User: What surface of the archaeal 50S ribosomal protein L18e does this antibody Fv cover?

Target: MKEKKENKNSKSAFWERAFSLLQKPRRSKKGMNLSRLSSITKEGDTVLVTDKLLGSGKMTHKLTIACDRFSASASALLKKAGCKVQSIAQLRKENPKGTGVMLVK

Starting design: VH: QVQLQQPGAELVKPGTSMKLSCKASGYTDGITLMHWVKQRPGQGLEWIGMILEQIEMGKYNENFKSKATLTVDKSSSTAYMQFSSLTSEDSAVYYCVRQLLPDYPDEPSKVYWGQGTTLTVSS VL: DIVLTQSPASLAVSLGQRATISCRASESLIKDGNNQLHWYQQKPGQPPKLLIFRASNLESGIPVRFSGSGSRTDFTLTINPVEADDVATYYCHQTRSLPQTFGSGTKLEIK

Computed backbone of the complex, before any changes:
């Protein structure tokens, strides 16, 4: 057996909070634009974005970003800014405890 | 239009392991949960667990935690429930239920049921 | 686990009359200002069909003769008037806490 399996008894406070937050309806119709994301983050941060990323504004530093909902322009702009973009599921596989990850709305 | 496709019936021998599949079709966006529900003949409904598709993280009814493992395959839009070591007590209809969470607080979730798979575990 | 107690277990009602089905929860089903109690209808060989969500909201496509009422721990499904198509088993379902749980069901028949 070489296939990695999820440990059903493992708990992570970060992923429990992410699980809960992802289920809640948002109070705003706005997505997360790149300027807003840039303003709340710093160079080299790893972030989980629970909202849709929109291609308006500018990203001014490099991030590792986990998000599953992008406008086409947002994904392209983030990659041009040197950001690592990945799915939320992939971030969970790579970081099952969520250590050092910023959860943003 | 969201639709869920499940095999109608499965006949298996005790002690085997198998996966039940639930293929989602139709347009969806937003946050989604896939639930699984068991119904034994002439009996009520039991919630097995759910998986949040976006993070592939499951939550389980304690009574099913050792019996069932929930997964998703995003490339095929298919959710799976894998059984460990089947017994005759596992004979039942199994439903998948997809919950589309709203983006806005004043909207209800949309809930879609599969037609169910009748699993018969017999020697 | 939240226990949902349905009563009666079975009910026979004449066509055109009112059917009332009760569901009592072992603890409050309020979450974020809403009752997390739902009603389902199930006919043999079919999956459950949602009738009422969050105690009192009629699902799209469900006839207005179905209604839900109650709050916190005590809930009622009312069918008025009962029609032949309503022969089914009815379940209450709570989503306030994990594990989600269902009532044991109420079978409705026409007498």

Reply: It covers a hydrophobic patch on the target's helices, formed by Trp15, Phe19, Leu22 and Ile88, and reaches loops bearing Lys8, Arg26 and Lys29. Heavy-chain CDR-H2 lies over the patch and CDR-H3 follows the Arg26 loop, with no steady light-chain contacts. Numbering is sequential along each chain, not an antibody scheme. All structures and binding effects here are computed predictions, not laboratory measurements.

User: With that design as the template, what does heavy-chain G58Y/L101S do?

Reply: Gly58 grazes target Glu6, and Leu101 rests against target Gln23. Predicted binding is much weaker for this mutant. Ser101 hydrogen-bonds to the Gln23 backbone, but CDR-H2 loses contacts with target Ala89 and Phe19. The bulky tyrosine may unsettle that loop, though neither substitution is isolated.

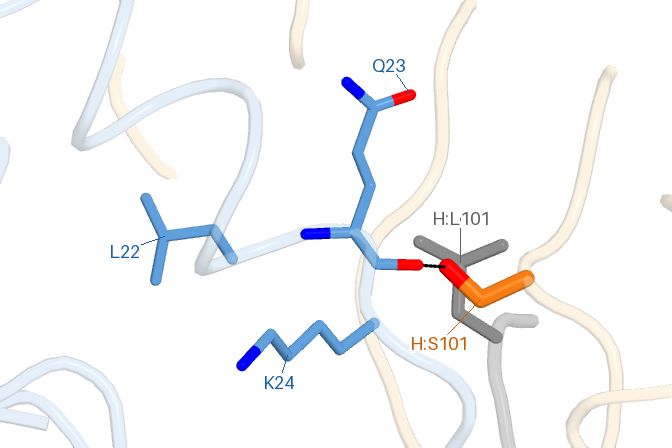
Heavy-chain L101S beside target Leu22, Gln23 and Lys24, with the old side chain gray, the new one orange and target residues blue. Here and below, any dashes link polar atoms that lie close in one sampled model; the text counts only contacts that most of the models share.

User: What about heavy-chain G30S/Q54R?

Reply: Gly30 has no stable contact, while Gln54 shares a backbone hydrogen bond with target Ala89. The prediction is essentially unchanged. Arg54 trades that bond for a salt bridge to target Asp68, Ser30 brushes target Arg26, and some packing on target Leu22 and Lys29 disappears. Gains and losses may cancel.

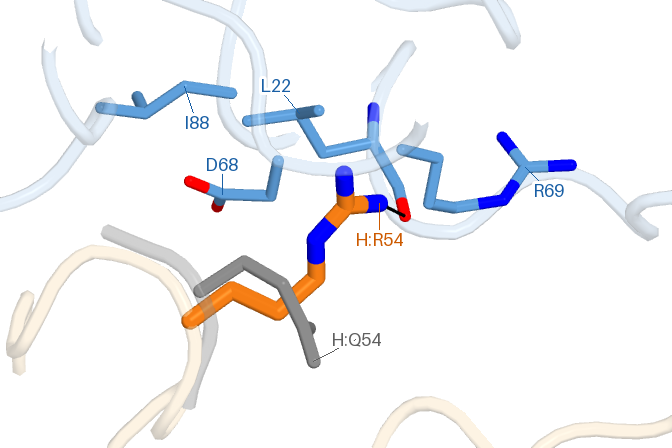
Heavy-chain Q54R near target Leu22, Asp68, Arg69 and Ile88.

User: And heavy-chain G30R/D103E?

Reply: Gly30 is unengaged, and Asp103 pairs backbone to backbone with target Arg26. This mutant is predicted to improve binding and becomes the template. Glu103 keeps the bond and adds a salt bridge to Arg26, plausibly through its longer reach. Arg30 finds no steady partner, but its contribution cannot be excluded.

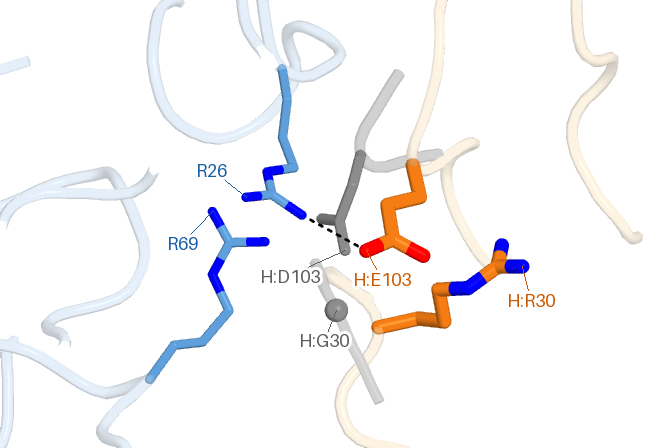
Heavy-chain G30R/D103E with target Arg26 and Arg69.

User: How does heavy-chain L52V fare?

Reply: In this template, Leu52 lies against target Phe19 and Leu22. The mutant comes out far behind in the prediction. Val52 reaches only Phe19, while heavy-chain Ile55 loses target Leu22 and heavy-chain Met57 loses target Trp15 and Glu16. The shorter side chain seems to loosen the surrounding packing in this setting.

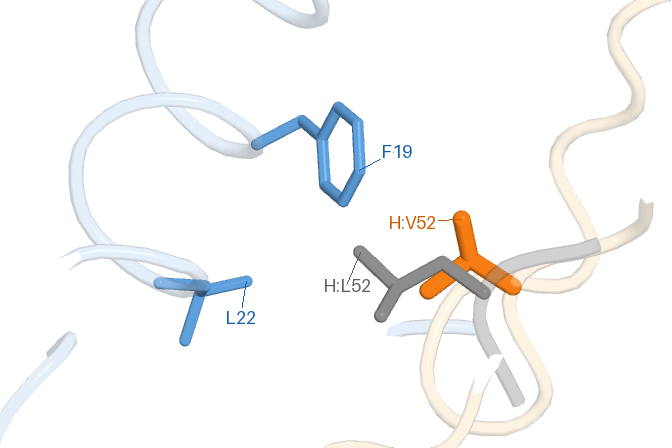
Heavy-chain L52V beside target Phe19 and Leu22.

User: What happens with heavy-chain Q54V?

Reply: Gln54 now touches target Asp68 as well as bonding to the target Ala89 backbone. The mutant is a better predicted binder, so it is carried forward. Val54 keeps both contacts, and heavy-chain Leu52 gains packing against target Gln23. A compact, branched side chain may steady the loop.

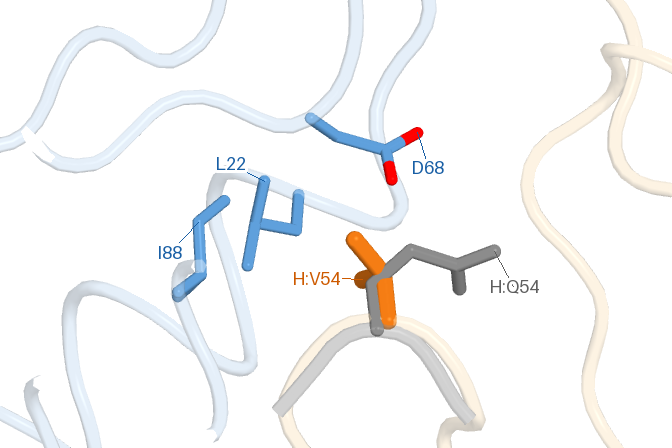
Heavy-chain Q54V among target Leu22, Asp68 and Ile88.

User: And heavy-chain I31R/L33Q?

Reply: Ile31 only skims target Leu22 and Asp68, as Leu33 does target Gln23. Predicted binding is stronger, making this the template. Arg31 forms a salt bridge with Asp68, hydrogen-bonds to the backbones of target Leu22 and Thr50, and lies against Leu22 and target Arg69, despite the latter's like charge. Gln33 hydrogen-bonds to Gln23, while heavy-chain Leu52 releases Leu22. Polar partners probably suit this rim of the patch, though the credit cannot be divided.

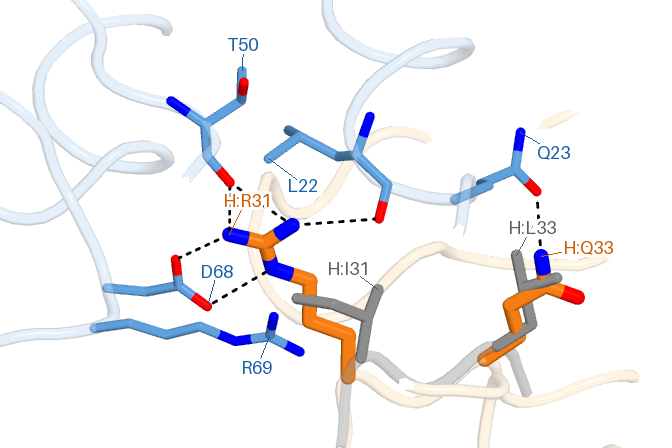
Heavy-chain I31R/L33Q with target Leu22, Gln23, Thr50, Asp68 and Arg69.

User: What does heavy-chain K59I do?

Reply: Lys59 forms a salt bridge with target Glu16 and leans on target Phe19. Predicted binding holds level, and the template stays. Ile59 retains only the Phe19 contact, suggesting that the salt bridge adds little.

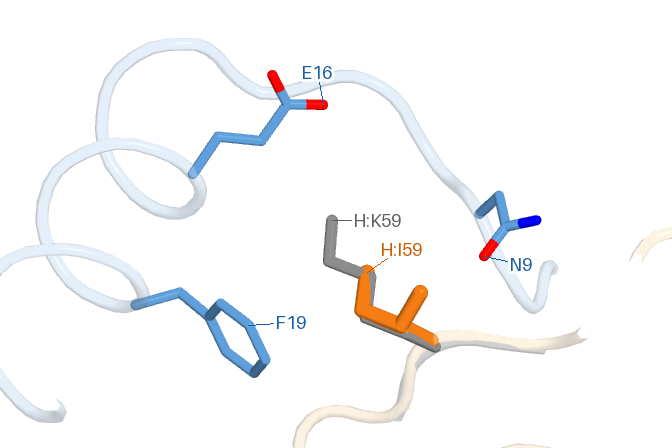
Heavy-chain K59I near target Asn9, Glu16 and Phe19.

User: How about heavy-chain I55V?

Reply: Ile55 nestles among target Trp15, Leu22, Ile88 and Arg92. The mutant ties with the template in the prediction. Valine reaches the same residues, so the extra methyl group appears dispensable.

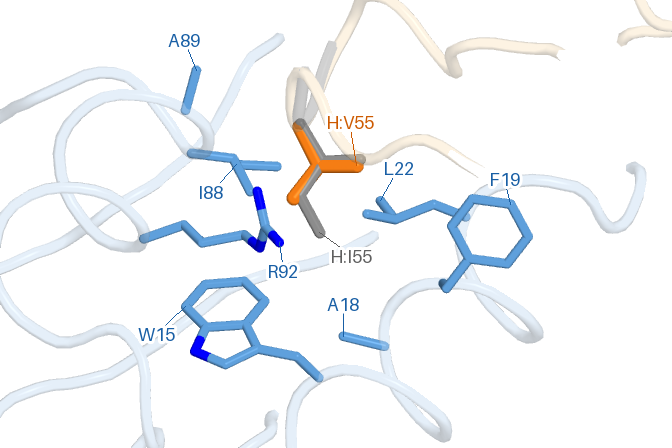
Heavy-chain I55V amid target residues including Trp15, Leu22, Ile88 and Arg92.

User: And heavy-chain G58D?

Reply: Gly58 makes only glancing contact with target Glu6. Predicted binding is about the same. Asp58 has no lasting partner, and heavy-chain Thr69 loses packing on target Lys8. The added charge apparently has nothing to pair with.

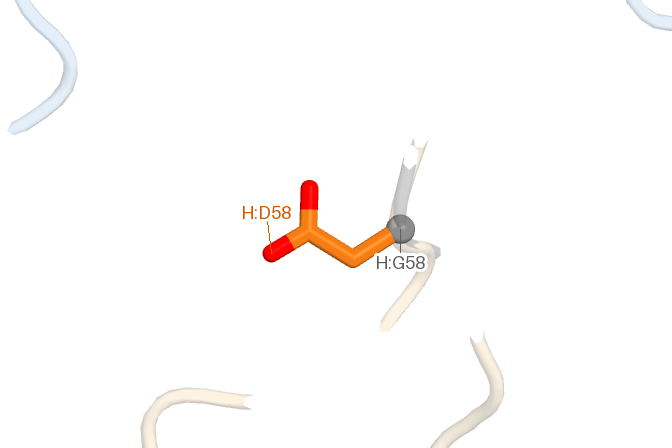
Heavy-chain G58D, with no target residue close enough to draw.

User: What follows from heavy-chain E103Q?

Reply: Glu103 holds target Arg26 through packing, a salt bridge and a backbone hydrogen bond. The substitution is predicted to leave binding much as it is. Gln103 keeps only the backbone bond, which suggests that the charge is not essential in this template.

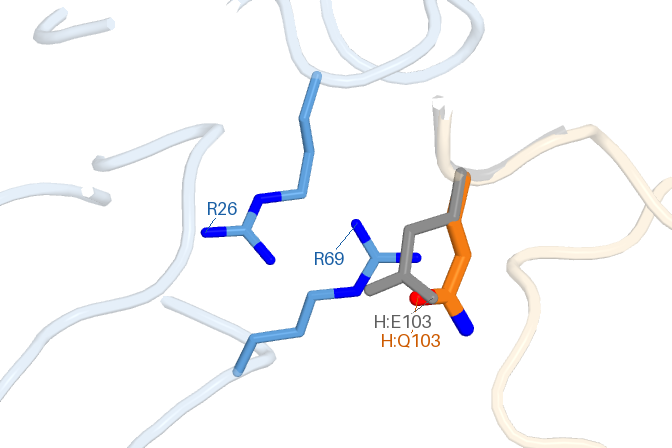
Heavy-chain E103Q beside target Arg26 and Arg69.

User: What about heavy-chain L101A?

Reply: Leu101 sits against target Gln23. The mutant is a comparable predicted binder. Ala101 loses that contact, and heavy-chain Tyr104 leaves target Arg26 and Lys29. New salt bridges, from heavy-chain Asp29 and Glu56 to target Arg69 and Lys93 respectively, may compensate.

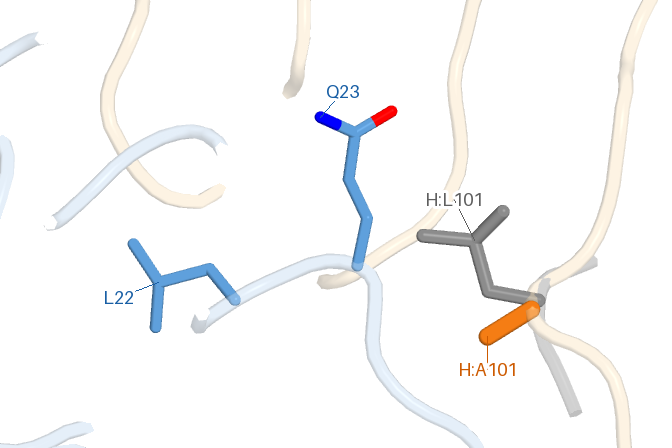
Heavy-chain L101A near target Leu22 and Gln23.

User: And heavy-chain R30D/E103D?

Reply: Arg30 has no steady partner, while Glu103 engages target Arg26. The pair is predicted to impair binding. Asp103 keeps the backbone bond and salt bridge but not the packing, and Asp30 grazes target Arg69. Heavy-chain Arg31 loses its links to target Asp68 and Thr50 and its packing on Leu22. An acidic neighbour may draw it out of place.

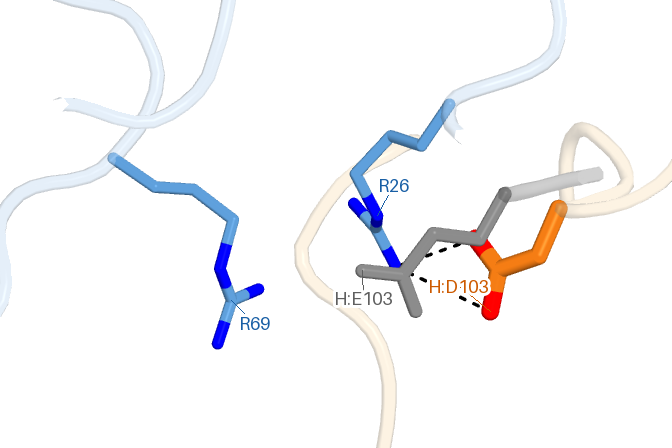
Heavy-chain E103D with target Arg26 and Arg69.

User: How does heavy-chain V54W/Y104F do?

Reply: Val54 touches target Leu22 and Asp68 and bonds to the Ala89 backbone, while Tyr104 lies along target Arg26 and Lys29. This is a much poorer predicted binder. The binder shifts position, with Trp54 hydrogen-bonding to Asp68 but losing Ala89, and Phe104 merely brushing target Pro25. Heavy-chain Arg31 again loses Asp68 and Thr50. Tryptophan may crowd it out, although the missing tyrosine hydroxyl could also matter.

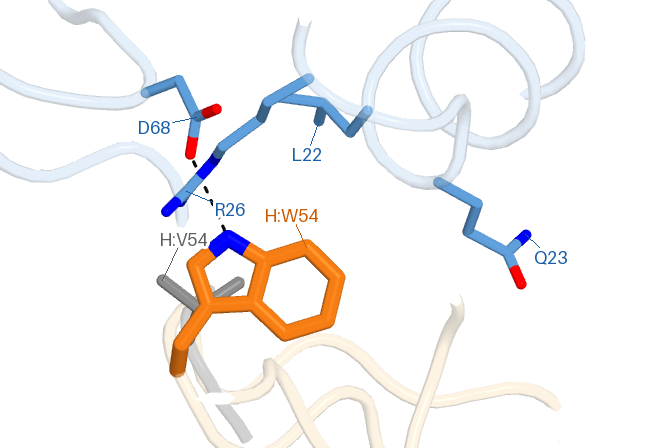
Heavy-chain V54W, with the old binder laid onto the new pose, near target Leu22, Gln23, Arg26 and Asp68.

User: What about heavy-chain E103D/Y104L?

Reply: Both old residues contact target Arg26, and Tyr104 also reaches target Lys29. The prediction shows no clear change. Asp103 keeps the backbone bond and forms salt bridges with target Arg26 and Arg69, while Leu104 retains Lys29. Tolerance of Asp103 here points toward Asp30 as the liability in R30D/E103D, without proving it.

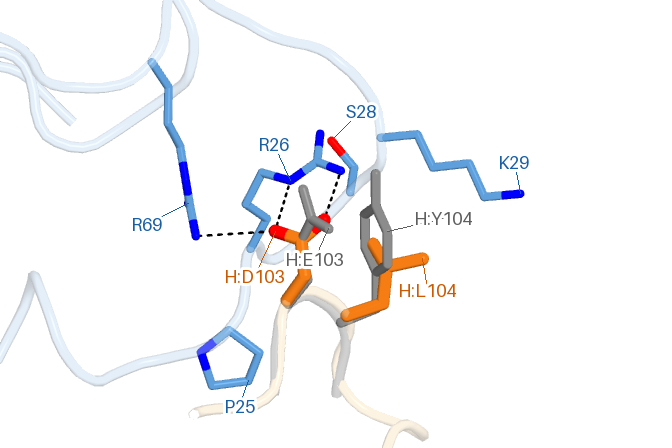
Heavy-chain E103D/Y104L beside target Pro25, Arg26, Ser28, Lys29 and Arg69.

User: And heavy-chain D29E?

Reply: Asp29 makes no consistent target contact. Predicted binding hardly moves. Glu29 is equally unengaged, as seems reasonable for a conservative change off the interface, although some packing elsewhere lapses.

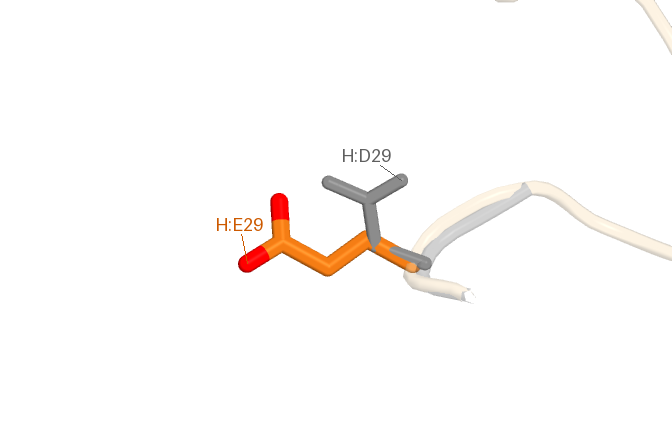
Heavy-chain D29E, with no target residue near enough to show.

User: What does heavy-chain L52V/G58S do?

Reply: Leu52 now rests on target Phe19 and Gln23, and Gly58 skims target Glu6. The mutant comes out level in the prediction, so the template stands. Both new residues keep those contacts, and heavy-chain Ile55 gains target Ala18 and Phe19. Valine may be tolerated here because position 52 no longer covers target Leu22, which heavy-chain Arg31 now contacts. Ser58 could also be compensating.

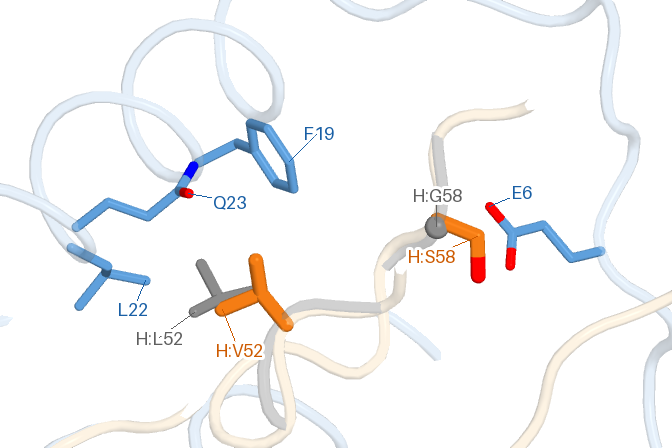
Heavy-chain L52V/G58S with target Glu6, Phe19, Leu22 and Gln23.

User: Which design is best overall?

Reply: The template carrying heavy-chain G30R/I31R/L33Q/Q54V/D103E, with the light-chain sequence unchanged. Its predicted binding is far stronger than the starting design's, and its interface is modelled with confidence.

Final design: VH: QVQLQQPGAELVKPGTSMKLSCKASGYTDRRTQMHWVKQRPGQGLEWIGMILEVIEMGKYNENFKSKATLTVDKSSSTAYMQFSSLTSEDSAVYYCVRQLLPEYPDEPSKVYWGQGTTLTVSS VL: DIVLTQSPASLAVSLGQRATISCRASESLIKDGNNQLHWYQQKPGQPPKLLIFRASNLESGIPVRFSGSGSRTDFTLTINPVEADDVATYYCHQTRSLPQTFGSGTKLEIK

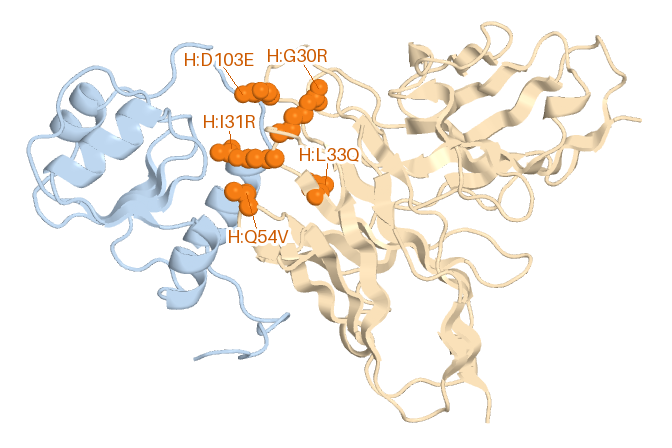
The final complex, with the target pale blue, the binder pale orange and side chains that differ from the start as orange spheres.

User: What does this target want from a binder?

Reply: The predictions favor hydrophobic side chains at heavy-chain 50, 52, 55 and 57 over target Trp15, Phe19, Leu22 and Ile88, with a compact valine at heavy-chain 54 whose backbone bonds to target Ala89. At the rim, they favor heavy-chain Arg31 and Gln33 together, facing target Asp68, Thr50 and Gln23. Heavy-chain 103 keeps its backbone bond to target Arg26 as glutamate, glutamine or aspartate, and heavy-chain 59 can cover Phe19 without a charge.

They argue against shortening heavy-chain Leu52 while it supports target Leu22. Bulky aromatics at heavy-chain 54 or 58, aspartate at 30, serine at 101 and phenylalanine at 104 also warrant caution, though each appears only in a paired substitution.